Q: The target is a type II toxin-antitoxin system VapC family toxin from Candidatus Planktophila dulcis.

Target sequence: MATIVLDTSVLIALLKSGDTHHQSAVKATSVRNEYLISAVTLGEALISAFRINEQSGRRRHQLIAKVVSQIVPIDEEIAIHAAQIRAEKNLSLADALISATSYKKKAQLWSCDRDLVKSHRSAVLI

Starting minibinder: NEKEKIEKIALFFQKEVFESEDDLLYAIPLIEALLKAKEEGDYSNVRFAVKRYAIIIAALYEDEEDDEEEEEELEKEMYRFILKFLKQN

This is the structural model for those sequences.
């Protein structure tokens, strides 16, 4: 049993049957592990649902809460580390925050994004 | 091969539980967990897979108002299949 941070691409792939990576995400996340996301991933994953309507946003939030064991807040330590990562590796701020969260939790990072996987020391491409 | 074995069992599960080919994608992780658990004698991953599969299927194919009820129904059907599988093997 491992501790895994799902980046936004993997979480979206799991929740949307039409996503190109849906099959891989379902298979990977059906193994018993501790699955975490950053609070920034929560925000990113809810945008499209709230654009439909309030109820869709609330339903997706409830679904996310069922599939992950923790939503990790962005604290000062994570924010500082994310700034260091973004300064060095030219990642988006969101990706840098997710990467910093993974390091803080000593978690493996799962992502569908090749650039993020290459930039993060303990990452798996989904 | 092992992949073909898992797919045949998943197809049997699909016919017994759902009468549909659309659920094979979601059934495969459960069948993999079941075969490993039978070999190792530890079923904790089977319980995880059942819960995960029921949550995903209910969310993808059900009315939002019925998600929890559908999850419970799916779990019951999956456990019915698991018990039948273990009795025959």
């Amino acid at each position: 049993m491992a501790t895994i941070v799902l980046d936004t691409s993997v979480l979206i792939a799991l929740l949307k049957s039409g996503d190109t990576h849906h099959q891989s995400a379902v298979k990977a996340t059906s193994v018993r592990n501790e699955y975490l996301i950053s609070a920034v991933t929560l925000g990113e994953a809810l945008i499209s649902a709230f654009r439909i309507n309030e109820q869709s946003g609330r339903r997706r939030h409830q679904l996310i809460a069922k599939v992950v064991s923790q939503i990790v807040p962005i604290d000062e330590e994570i924010a500082i580390h994310a700034a260091q990562i973004r300064a060095e590796k030219n990642l988006s701020l969101a990706d840098a925050l997710i990467s910093a969260t993974s390091y803080k939790k000593k978690a493996q990072l799962w992502s569908c994004d090749r650039d993020l996987v290459k930039s993060h020391r303990s990452a798996v491409l989904i | 091969n092992e992949k073909e074995k898992i797919e045949k069992i998943a197809l049997f599960f699909q016919k017994e539980v759902f009468e549909s080919e659309d659920d094979l994608l979601y059934a495969i992780p459960l069948i993999e967990a079941l075969l490993k658990a039978k070999e190792e004698g530890d079923y904790s991953n089977v319980r995880f897979a059942v819960k995960r599969y029921a949550i995903i299927i209910a969310a993808l194919y059900e009315d939002e108002e019925d998600d929890e009820e559908e999850e419970e129904e799916l779990e019951k059907e999956m456990y019915r299949f698991i018990l039948k599988f273990l009795k025959q093997n």

A: All structures and effects here come from computer prediction, with no binding measured.

Q: What does R52K do to the binder?

A: Predicted binding is reduced. In binder helix 3, R52 hydrogen-bonds to the backbone of target T29 and V67 and rests against V67. With lysine, no reliable pose emerges. It keeps the charge, but its shorter side chain probably cannot bridge the same backbone groups. The starting design remains the current lead.

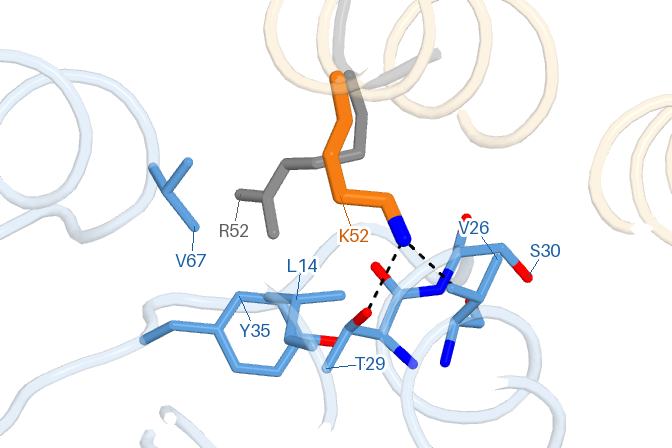
R52K near target T29, S30 and V67, with the old side chain gray, the new one orange and target residues blue. Each close-up shows one of several predicted models, with close polar atoms joined by dashes; some don't hold up in repeat predictions, and the text doesn't count them.

Q: What about S44Y, in the same helix?

A: This mutant is predicted to bind far worse. Binder S44 only grazes target R32, and with tyrosine the binder has no dependable placement. The bulky ring may not fit, though so faint an original contact explains little.

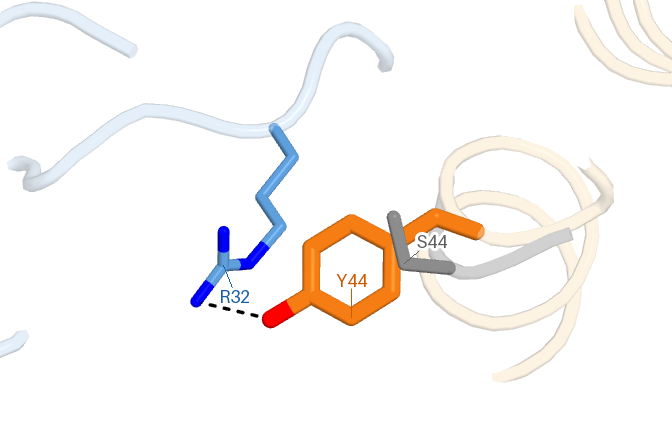
S44Y beside target R32.

Q: And L25F+F48I+A59S?

A: Predicted binding is greatly reduced. Binder L25, in helix 2, lies against target Q23. In helix 3, F48 covers target S30, V31, R32 and Y35, while A59 touches target L63 and hydrogen-bonds through its backbone to target R59. The mutant's pose is uncertain, and any of these changes could be responsible.

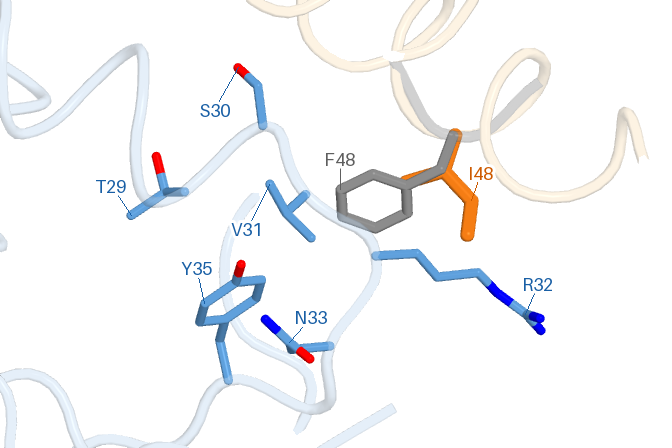
F48I overlaid on the earlier design's pose, with target T29 to N33 and Y35.

Q: How does L25P+F48H+R52N fare?

A: It is predicted to weaken binding sharply, leaving no convincing pose. Histidine and asparagine are smaller than the binder's F48 and R52 and may fall short of the target surface around V31 and V67. Proline also replaces the leucine facing target Q23, so the effects cannot be separated.

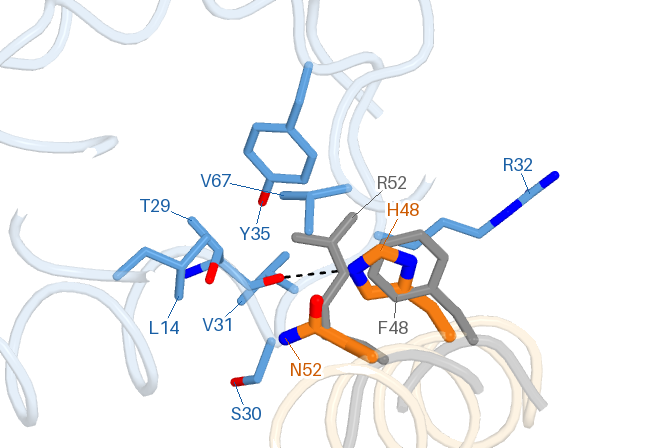
F48H and R52N near target T29 to R32, Y35 and V67.

Q: What happens with A59V+L60M?

A: Predicted binding is much reduced, and the binder's position becomes unclear. Binder A59 sits close to target R59 and L63, and L60 leans on target S17. Branched valine could crowd that spot or suit the helix poorly, but methionine may contribute too.

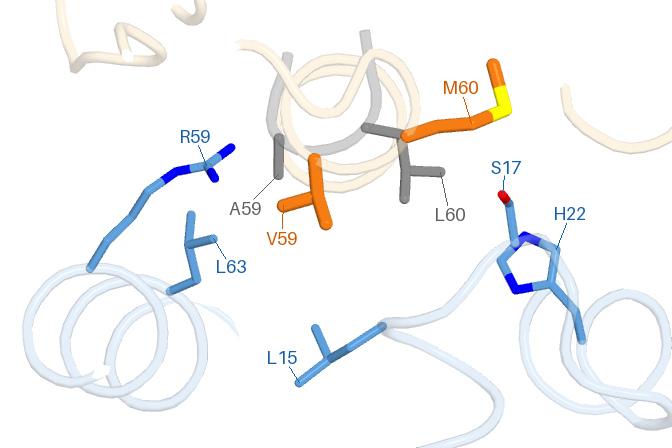
A59V and L60M near target S17, R59 and L63.

Q: What does F48N do alone?

A: The mutant is predicted to bind far worse, with no trustworthy pose. This isolates binder position 48. A small polar amide probably cannot replace the broad ring that lies across target S30, V31, R32 and Y35.

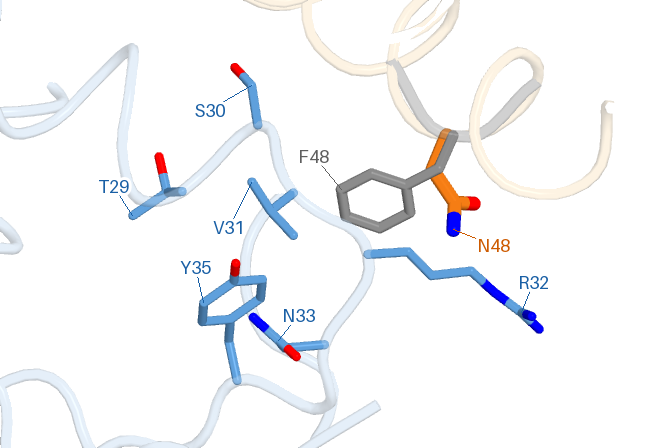
F48N placed on the earlier design's pose, with target T29 to N33 and Y35.

Q: And the slightly longer F48Q?

A: Predicted binding is again greatly reduced, and no settled complex appears. Glutamine reaches farther than asparagine but still lacks an aromatic face. The target patch between S30 and Y35 seems to need broad packing more than reach.

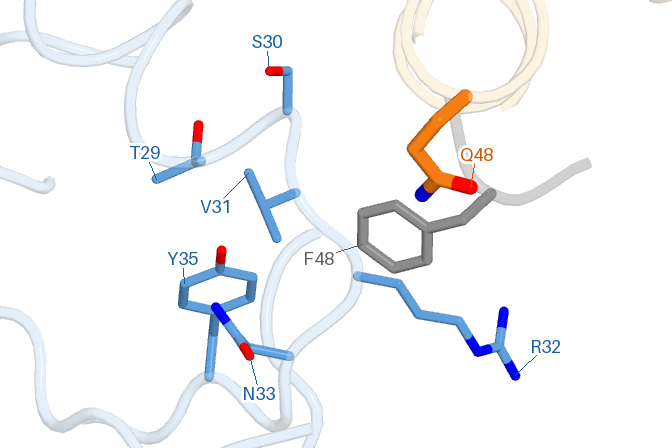
F48Q among target T29 to N33 and Y35.

Q: What follows from E32I+I56F+E71A?

A: Together they are predicted to weaken binding severely. Binder E32 in helix 2 and E71 in helix 4 form salt bridges with target K27 and K66, while I56 in helix 3 meets target L14. The mutant gives up those charges and enlarges a packing residue. Its pose is too uncertain to show which matters most.

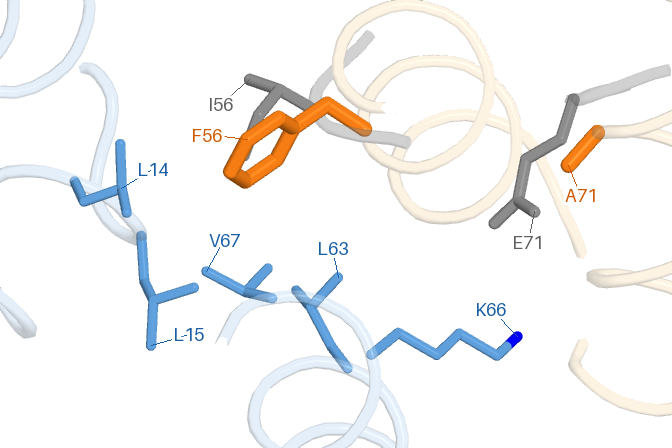
I56F and E71A near target L14, L15, L63, K66 and V67.

Q: How about E32R+F48I?

A: This pair is predicted to bind much worse, without a credible pose. Arginine puts a positive charge where binder E32 pairs with target K27, and isoleucine removes the ring beside target V31 and Y35. Repulsion and lost packing are both plausible.

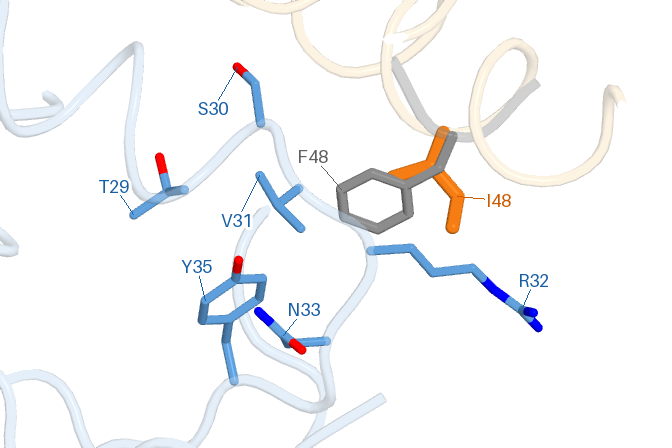
F48I superimposed on the earlier design's pose, with target T29 to N33 and Y35.

Q: What does A59E do?

A: Predicted binding is heavily reduced. An acid near target R59 might look attractive, but binder A59 holds that arginine through its backbone and rests its methyl group on target L63. Glutamate yields no dependable pose, perhaps because it is too large and polar for that spot.

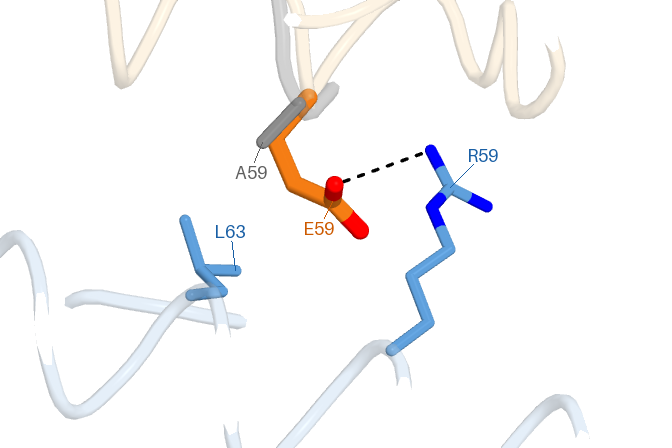
A59E beside target R59 and L63.

Q: And L25P+F48Q+E77K?

A: The mutant is predicted to bind far worse and cannot be placed reliably. F48Q does as much alone, so losing the ring against target S30, V31, R32 and Y35 could suffice. That reveals little about L25P, facing target Q23, or E77K, at a helix 4 position with no lasting target contact.

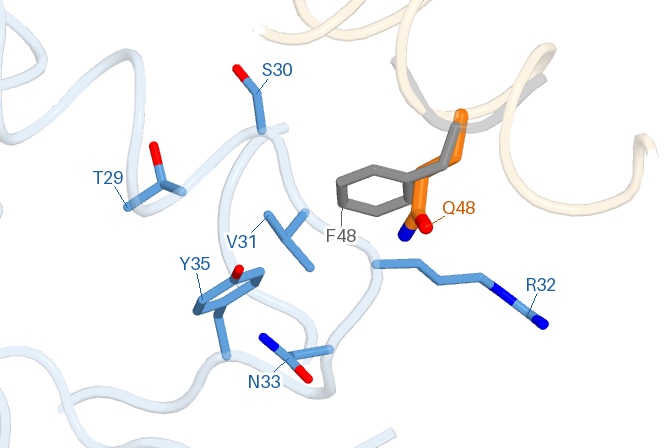
F48Q laid over the earlier design's pose, with target T29 to N33 and Y35.

Q: What is the result of L11N+E64D?

A: Predicted binding is essentially unchanged. Binder position 11, in helix 1, has no regular target contact either way. Loop residue E64 hydrogen-bonds to target Q55, whereas the shorter aspartate only brushes target R59. That hydrogen bond appears dispensable, and the starting design stays the current lead.

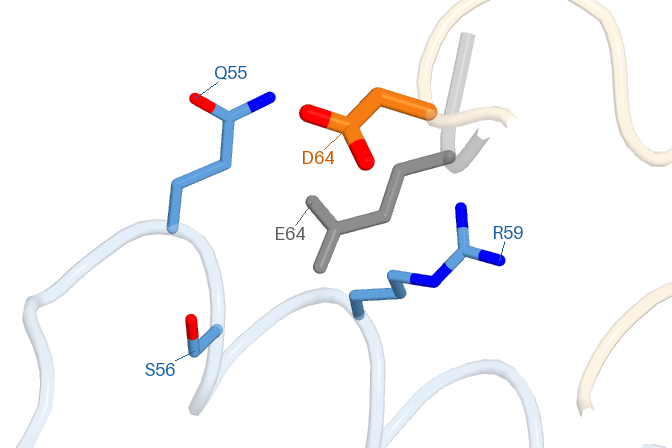
E64D near target Q55, S56 and R59.

Q: What about reversing a charge with E68K?

A: It leaves predicted binding about the same. Binder E68, in helix 4, only skims target K66, and lysine finds no stable partner. Hydrogen bonds from binder A59 to target R59 and binder E64 to target Q55 also disappear, and the contacts do not explain why this costs so little. The substitution is not kept.

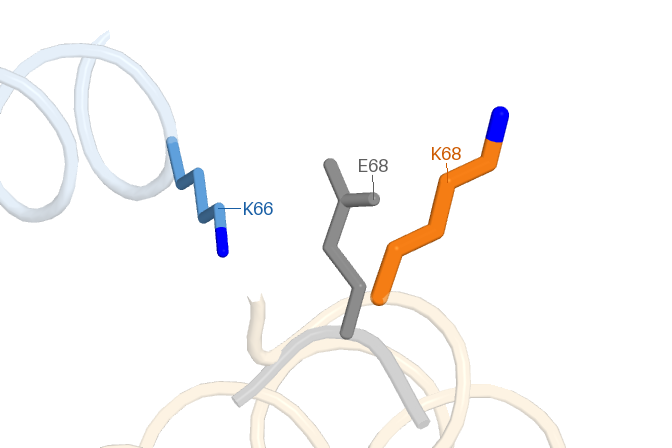
E68K beside target K66.

Q: How does I9A+L25P turn out?

A: Predicted binding is improved, making this the current lead. Binder position 9, in helix 1, makes no steady target contact before or after, and P25 touches target Q23 less than leucine does. Elsewhere, binder P29 now meets target K27, R52 meets target S30, and the E62 backbone hydrogen-bonds to target R59. The binder may be settling differently, but neither substitution can be credited alone.

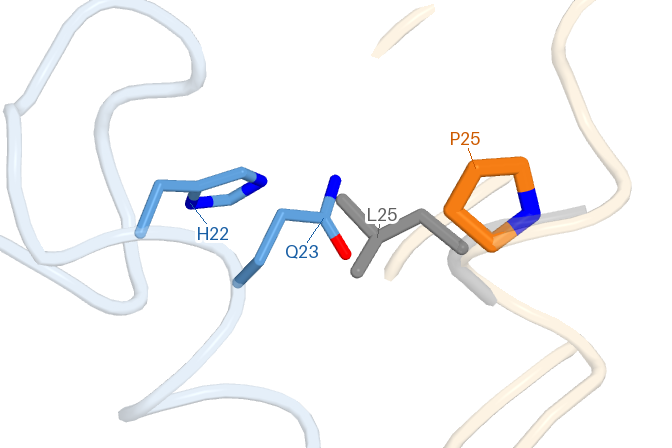
L25P near target H22 and Q23.

Q: What does A59G do to that design?

A: It is predicted to weaken binding and is dropped. Glycine keeps the backbone hydrogen bond to target R59, and binder A58 adds another, but the contact with target L63 vanishes. The lost methyl group and glycine's flexibility within a helix probably outweigh the gain.

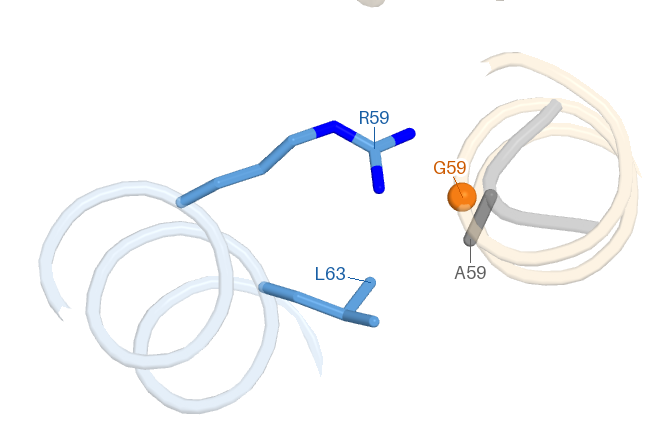
A59G beside target R59 and L63.

Q: What comes of F48G+E65K+D66M?

A: Predicted binding is drastically reduced, with no believable pose. Glycine strips away the whole side chain that covers target S30, V31, R32 and Y35. In the binder's loop, E65 hardly reaches target Q55 and D66 has no consistent partner. The missing ring is the likeliest cause, although the loop substitutions also make that stretch less acidic and could add to the loss.

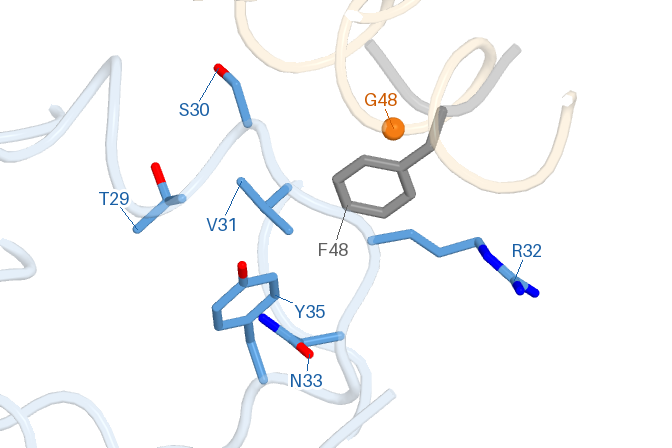
F48G set onto the earlier design's pose, with target T29 to N33 and Y35.

Q: And D22E+F48W?

A: This mutant is predicted to bind worse than the current lead. Binder position 22, in helix 2, has no persistent target contact with either acid. W48 still covers target S30, V31 and R32 but misses Y35. Binder P29 also loses target K27, and binder E62 loses its bond to target R59. The larger ring may shift the fit in these surroundings, although D22E cannot be excluded.

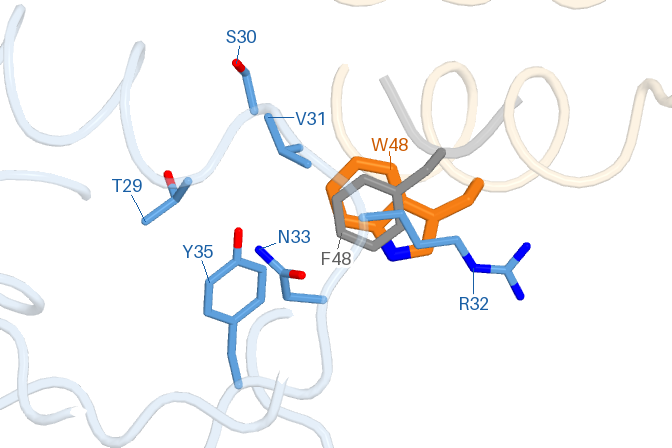
F48W among target T29 to N33 and Y35.

Q: What is the effect of P29A?

A: It is predicted to strengthen binding, and the mutant becomes the current lead. In binder helix 2, P29 presses against target K27 and S30, whereas alanine only grazes target V26 and K27. The gains lie elsewhere: binder P25 settles onto target H22 and Q23, and binder N45 onto target V31. Binder Y26 loses its hydrogen bond to target H22, R52 leaves target S30, and the E62 bond to target R59 disappears. Alanine restores a backbone hydrogen-bond donor that proline lacks, so a more regular helix may explain the net benefit.

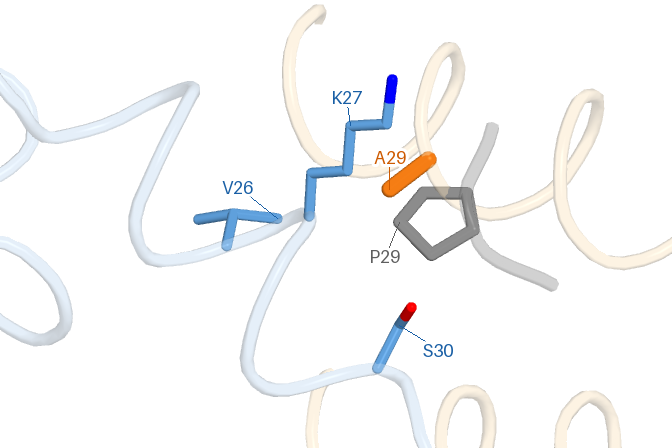
P29A near target V26, K27 and S30.

Q: How does F48W+R52L+Y53H fare?

A: Predicted binding is improved, and these helix 3 substitutions are kept together. Binder W48 covers target S30, V31, R32 and Y35, as phenylalanine does, and adds hydrogen bonds to the backbone of target T29 and V31. L52 gives up arginine's hydrogen bonds and instead nestles against target T29 and V67. Binder Y53 touches target V26 and bonds to its backbone, while H53 hydrogen-bonds to target S30 and binder A29 now rests on V26. Since D22E+F48W is predicted to bind worse, tryptophan's value may depend on its neighbours. Smaller residues at 52 and 53 could give it room to take over the bond to T29, but no mutant separates their contributions.

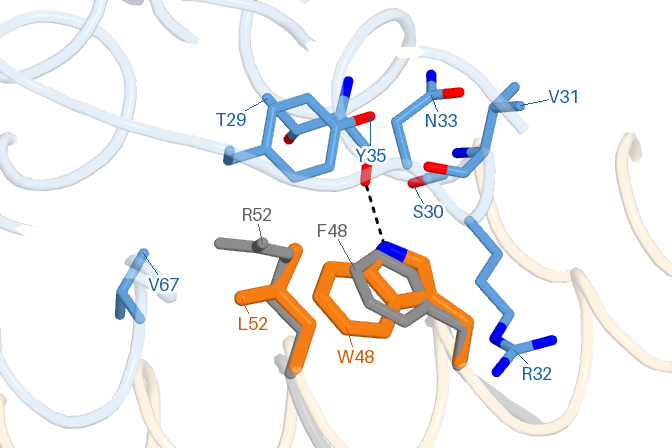
F48W and R52L near target T29 to N33, Y35 and V67.

Q: Which design is best overall?

A: The one carrying I9A+L25P+P29A+F48W+R52L+Y53H. It is predicted to bind far better than the start, and its interface is modelled with confidence.

Final minibinder: NEKEKIEKAALFFQKEVFESEDDLPYAIALIEALLKAKEEGDYSNVRWAVKLHAIIIAALYEDEEDDEEEEEELEKEMYRFILKFLKQN

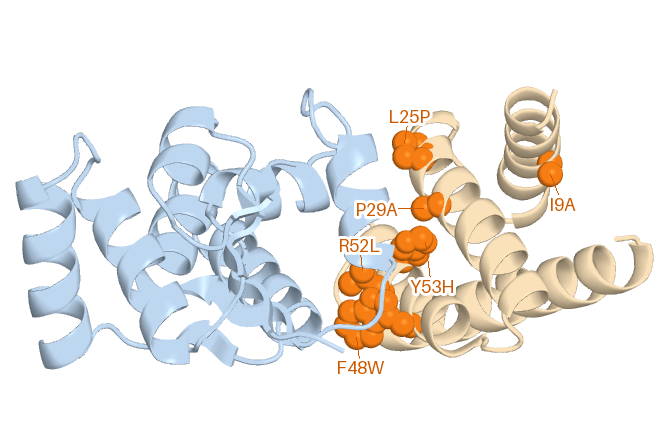
The whole final complex, with the target pale blue, the binder pale orange and the side chains that differ from the start as orange spheres.

Q: What does this target want from a binder?

A: The predictions favor an interface built on binder helix 3, with a large aromatic residue at 48 across target S30, V31, R32 and Y35. Phenylalanine serves, and tryptophan does well alongside L52 and H53, which engage target T29, V67 and S30. Binder N45 adds packing on target V31 and a hydrogen bond to the R32 backbone. Farther along, I55 meets target K66, and I56 lies against target L14, L15 and V67. Position 59 is best left as alanine, small enough to sit by target R59 yet able to touch L63.

In binder helix 2, the favored combination is P25, Y26 and A29, facing target H22, Q23 and V26. Acidic residues complete the interface, with binder E32, D67 and E71 pairing with target K27, R59 and K66, respectively, though none is tested alone.

The predictions argue against small or non-aromatic side chains at binder position 48, lysine at 52, tyrosine at 44, and either glycine or a bulkier residue at 59. Mutants that remove or reverse the charge at E32 also do poorly, although always alongside other substitutions.